The binder covers a loop-rich surface of Nematocida TIM50, a subunit of the mitochondrial inner membrane import translocase. Lysines and arginines lie there among exposed hydrophobic side chains, facing a helical minibinder of 66 residues.

Target sequence: MSADRKIFVFDLNGTLLTRVKENKGEILNLMEPDGIIPGMGDLIYVRPHLDKLIEYLHSNAIEYVLWTTAMEHNGIHLMNAVEKKGMTKSLYKLYHAHSTKIEGHPFKRGKDLSVISNLVGVPVNNIFLIDDEVIKCIPSSSHIPIEEYNILKSKQDAALIKIIEVIKSHMK

Starting binder sequence: MSALEELEAAIDDIDEYEINDESDAGRRLRRAVRRFVRENAELLGATPETFKLDGDNLAAALKRVR

All structures and binding effects described here are computed, not measured. Edited residues belong to the binder, and the partners they touch belong to the target. Each variant is built on and compared with the current lead, initially the starting design.

The first variant combines D13F and E16F. D13, in the first helix, grazes target M71, while E16, in the following loop, rests on F107 and forms salt bridges with K108 and K136 near the acidic E133. If both edits are applied, binding is predicted to fall sharply. No reliable pose emerges; losing the salt bridges is a plausible cause, though the edits are not separated.

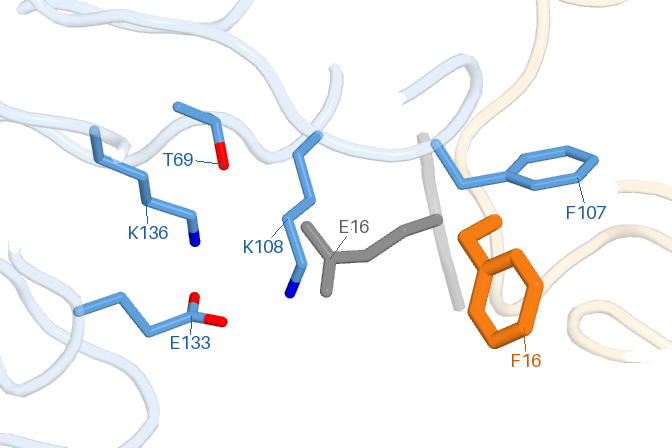
E16F beside target F107, K108 and K136, with the old side chain gray, the new one orange and target residues blue. Dashes in these pictures mark polar contacts in a single prediction; some don't hold up in repeat predictions, and the text doesn't count them.

E16Y alone replaces the same lysine-paired glutamate. Relative to the current lead, it makes a much poorer predicted binder. Tyrosine still lies against F107, but the salt bridges vanish and binder D15 loses its hold on target M71. Ring packing apparently cannot substitute for negative charge here.

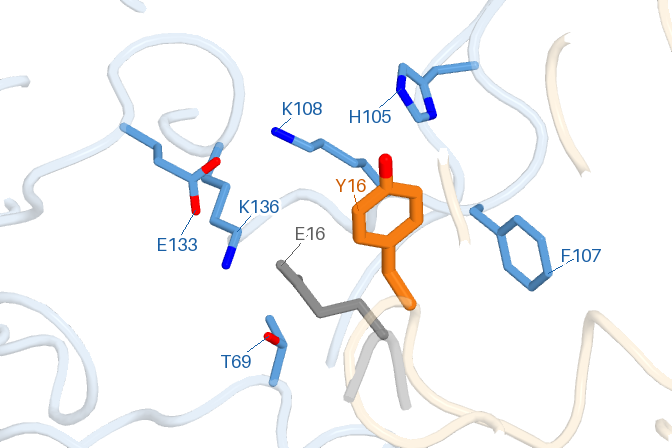
E16Y among target F107, K108, E133 and K136.

D12T replaces a first-helix aspartate that forms a salt bridge with target K101. In this variant, predicted recognition roughly equals that of the current lead. Threonine only brushes H96 and K101, suggesting that the bridge is dispensable.

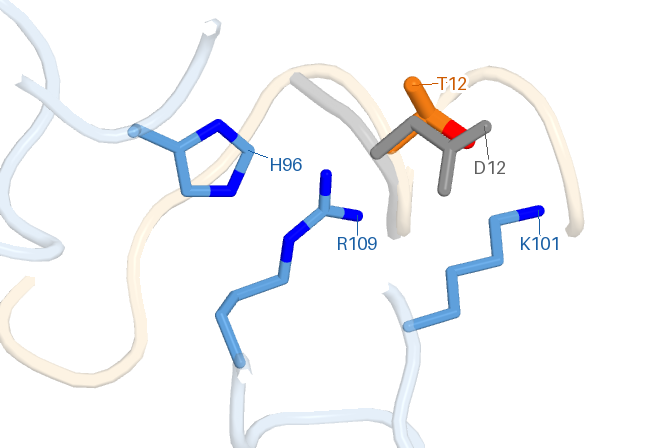
D12T near target H96, K101 and R109.

E16D, E18K and L58Q come together. Besides shortening the lysine-paired E16, they alter loop residue E18, which touches target M40 and hydrogen-bonds to H73 and N74, and third-helix L58, which covers P106 and F107. The variant is expected to bind far worse. Its placement is uncertain, and shorter reach, charge reversal and lost hydrophobic packing could each contribute.

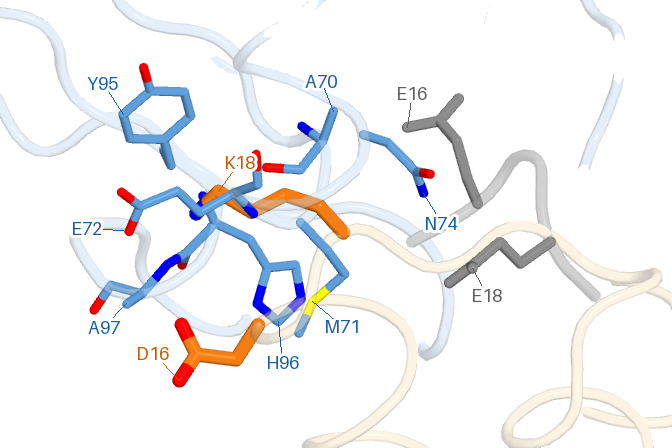
E16D and E18K overlaid on the lead's pose, near target M71, N74 and H96.

D12E lengthens the acid paired with target K101. Its computed effect on target engagement is negligible. Glutamate reaches both K101 and R109, but the extra bridge seems to add little, perhaps because water competes for these charges.

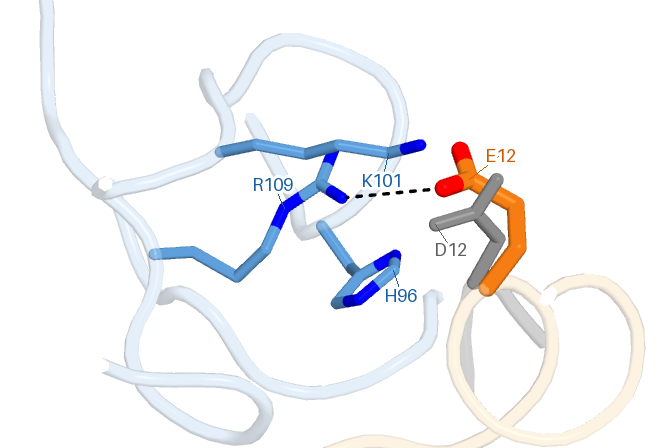
D12E with target H96, K101 and R109.

D12H exchanges that same K101 partner for an imidazole ring. For this binder, modelled association is on par with the current lead. The salt bridge gives way to a backbone hydrogen bond with target H96, and binder A59 gains contact with target G104. Position 12 appears tolerant of varied polar side chains.

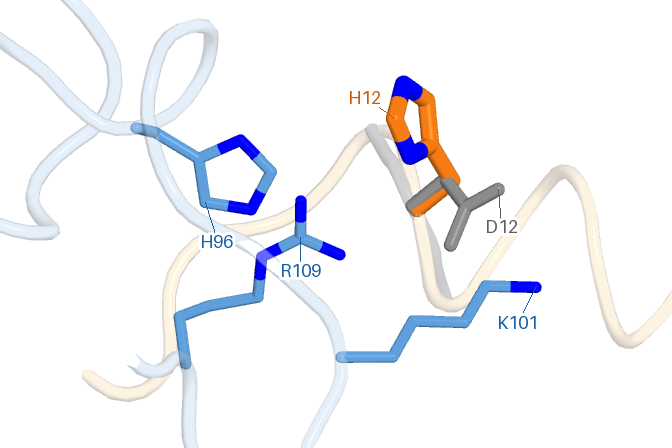
D12H beside target H96, K101 and R109.

E18D shortens the acid bonded to target H73 and N74, while D21E lengthens a loop acid paired with target K21. If both are applied, predicted binding stays about flat. D18 keeps M40 and N74 but trades H73 for a salt bridge with R19, and E21 keeps its bridge while adding contact with M40. Gains and losses may cancel.

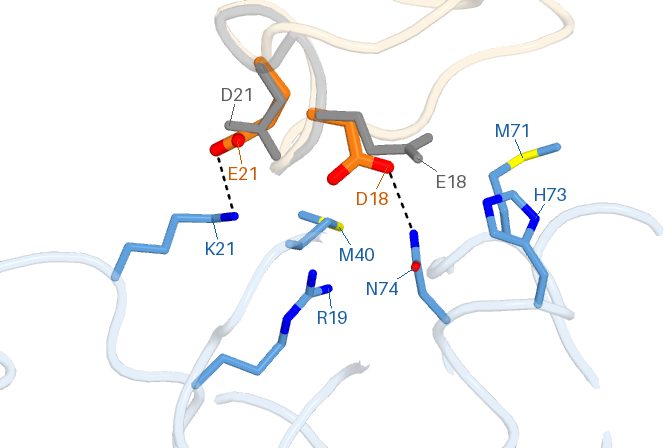
E18D and D21E among target R19, K21, M40, H73 and N74.

D12V removes the bridge to target K101, and the accompanying I14N replaces a loop isoleucine that skims M71 and H96. Relative to the current lead, the pair makes a far poorer predicted binder. No dependable pose is found. Since other replacements of D12 are tolerated, suspicion falls on lost hydrophobic bulk at position 14, although valine may also strain the helix.

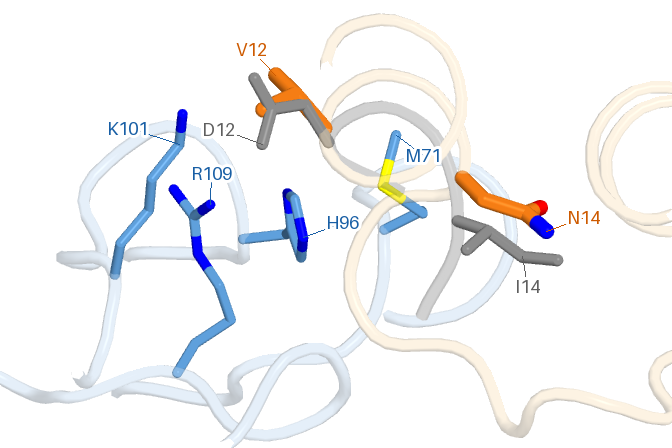
D12V and I14N overlaid on the lead's pose, near target M71, H96 and K101.

D15I is paired with D21E. Loop residue D15 nestles against target A70 and M71, hydrogen-bonding to the M71 backbone and to N74, while D21 pairs with target K21. This variant is predicted to bind much worse. The complex is not modelled with confidence, but D15I is the likelier cause: its side chain cannot hydrogen-bond, and D21E is tolerated alongside E18D.

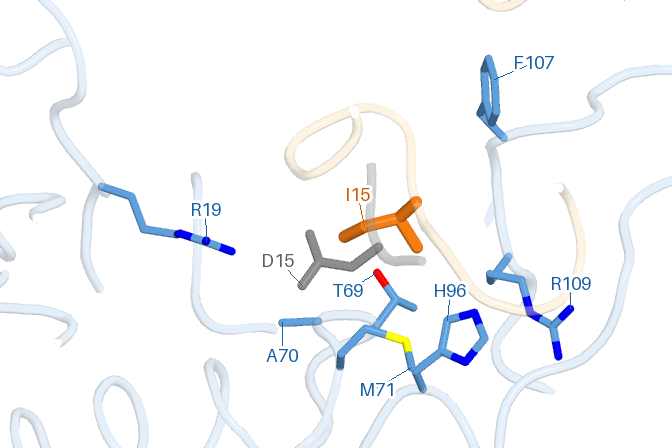
D15I near target T69, A70 and M71.

I19V trims a loop residue lying against target F107, and D56A removes a third-helix charge with no steady target contact. For the binder carrying both, computed association is favored, and it becomes the current lead. V19 retains F107, binder I14 gains a backbone hydrogen bond to target H96, and binder A59 meets target G104. The binder may settle more closely, though neither edit can be credited alone.

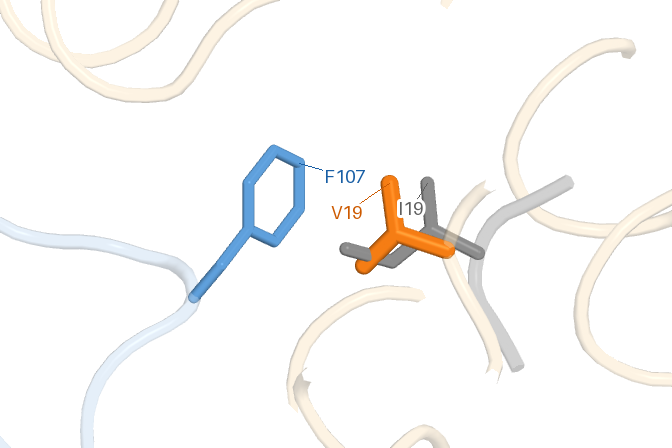
I19V against target F107.

On this new background, V19L enlarges the residue touching target F107, and G55I replaces a third-helix glycine that scarcely reaches P106 and F107. In this variant, predicted recognition is far poorer than in the current lead. Both new side chains contact F107, as do binder I11 and I14, but binder L53, L58 and A59 lose target F107, P106 and G104, respectively. Added bulk seems to disturb the existing fit.

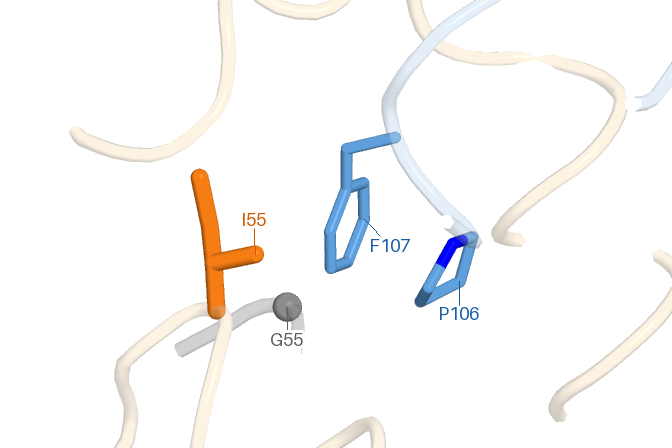
G55I beside target P106 and F107.

G55I is next made alone, at the same glycine bordering P106 and F107. For this binder, modelled association is strongly disfavored relative to the current lead. Isoleucine touches both target residues, yet the same contacts of binder L53, L58 and A59 disappear. G55I thus suffices for the damage, probably by wedging the third helix away.

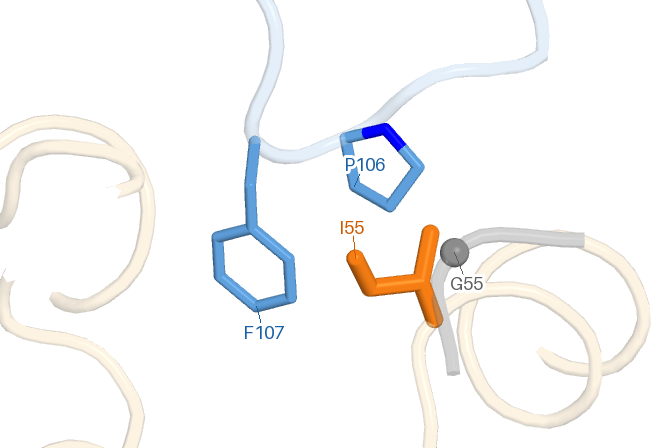
The single edit G55I with target P106 and F107.

Y17D replaces a loop tyrosine that lies against target N13, R19 and A70 and bonds through its backbone to target K21. If it is applied, predicted binding goes up, and the variant becomes the current lead. Aspartate keeps the backbone bond, hydrogen-bonds to N13 and forms a salt bridge with R19, while binder D21 gains contact with target M40. A small acid likely complements this basic patch better than a ring.

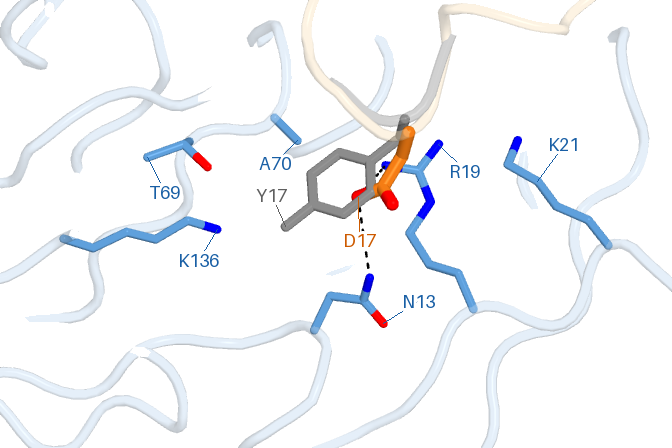
Y17D among target N13, R19, K21 and A70.

D13N, D15V and L58P respectively alter a light contact with target M71, the aspartate bonded to the M71 backbone, and the leucine covering P106 and F107. The variant is expected to bind far worse than the current lead. No trustworthy pose results. Valine cannot reproduce the hydrogen bond and proline tends to break helices, so either may be responsible.

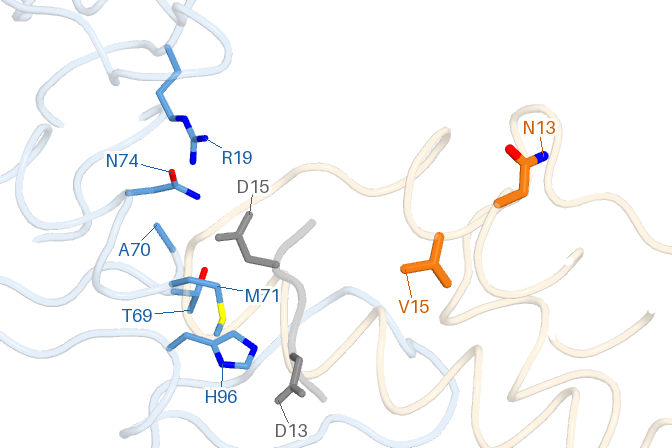
D15V and D13N overlaid on the lead's pose, near target A70, M71 and N74.

D13N returns with D17Y and D21R. D13 grazes target M71, D17 bonds to target N13 and R19, and D21 pairs with target K21 but sits near the like-charged D42. The combined effect leaves computed engagement comparable to the current lead, which is retained. Y17 regains its packing and hydrogen-bonds to target K136, while R21 forms a salt bridge with D42. That bridge may offset the reversal of Y17D.

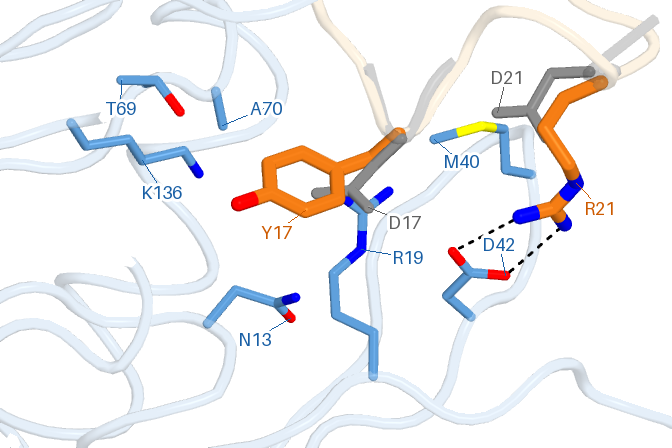
D17Y and D21R among target N13, R19, D42 and K136.

D21R is then combined with I14L and A60V. D21 again starts between target K21 and D42, I14 lightly touches M71 and H96, and third-helix A60 has no steady partner. For this binder, predicted association is favored over the current lead, and all three edits are carried forward. R21 bridges to D42 and hydrogen-bonds to the M40 backbone, L14 bonds through its backbone to H96, and V60 makes no lasting contact. Binder D17 loses its hydrogen bonds to target N13 and K21 but gains a salt bridge with that lysine. This rearranged charge pairing may explain the gain, although no edit is isolated.

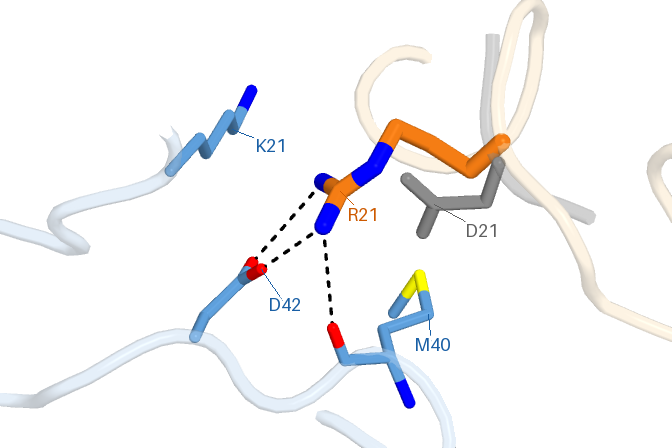
D21R with target K21, M40 and D42.

D12E, D13E and L14T change the residues that pair with target K101, graze M71 and bond to H96, respectively. Relative to the current lead, they make a poorer predicted binder. E12 adds a bridge to R109, but T14 lacks the backbone bond and binder D17 loses target K21. As D12E alone is neutral in the starting design, the other edits are the likelier causes, perhaps through a shift in the loop.

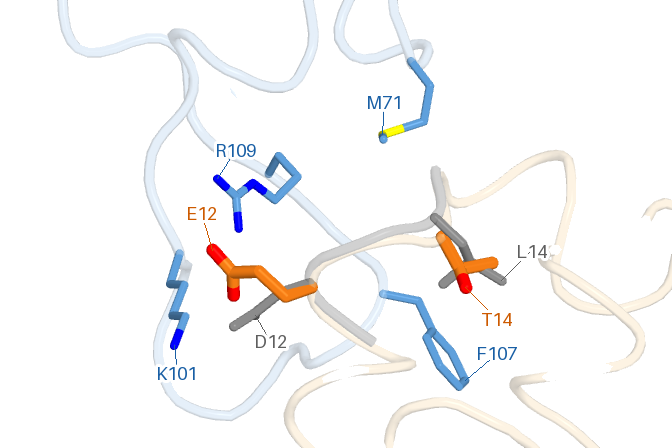
D12E and L14T near target M71, K101, F107 and R109.

L14M and R21P replace the leucine bonded to target H96 and the arginine engaging M40 and D42. In this variant, predicted recognition is far poorer than in the current lead. Without a credible pose the cause is uncertain, but proline would both remove the arginine's bonds and constrain the loop.

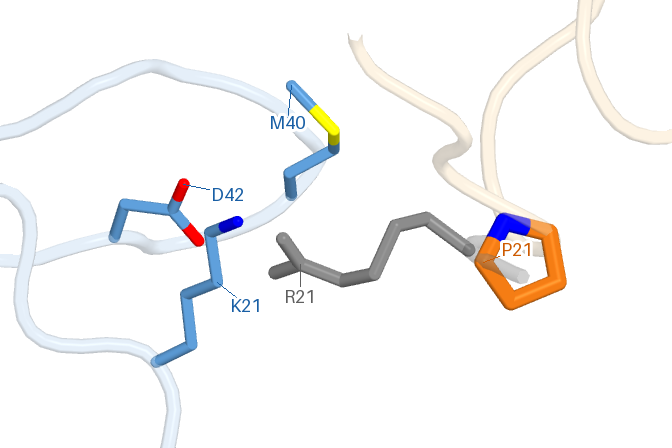
R21P overlaid on the lead's pose, beside target K21, M40 and D42.

The best design overall carries I14L, Y17D, I19V, D21R, D56A and A60V. It is predicted to bind far better than the starting design, with a confidently modelled interface.

Final binder sequence: MSALEELEAAIDDLDEDEVNRESDAGRRLRRAVRRFVRENAELLGATPETFKLDGANLAVALKRVR

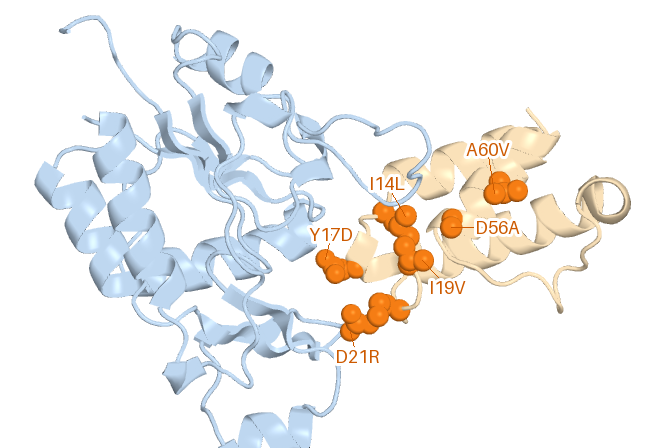
The final complex, with the target pale blue, the binder pale orange and side chains that differ from the start as orange spheres.

The predictions favor an acidic binder loop with precisely placed partners: D15 at target M71 and N74, E16 between K108 and K136, D17 against R19 and K21, and an acid at position 18 near N74. Binder R21 appears to suit target D42, and leucine fits position 14, though the evidence for both comes from combined edits. Around target P106 and F107, the favored surface is hydrophobic and closely fitted, formed by binder I11, V19, L29, L53, L58 and A59, with glycine leaving room at position 55. Binder position 12 accepts several polar residues.

The predictions argue most directly against an aromatic residue at binder position 16 and bulk at 55. Less directly, they disfavor branched hydrophobic residues at 15, small polar residues at 14, lysine at 18, proline at 21, and glutamine or proline at 58.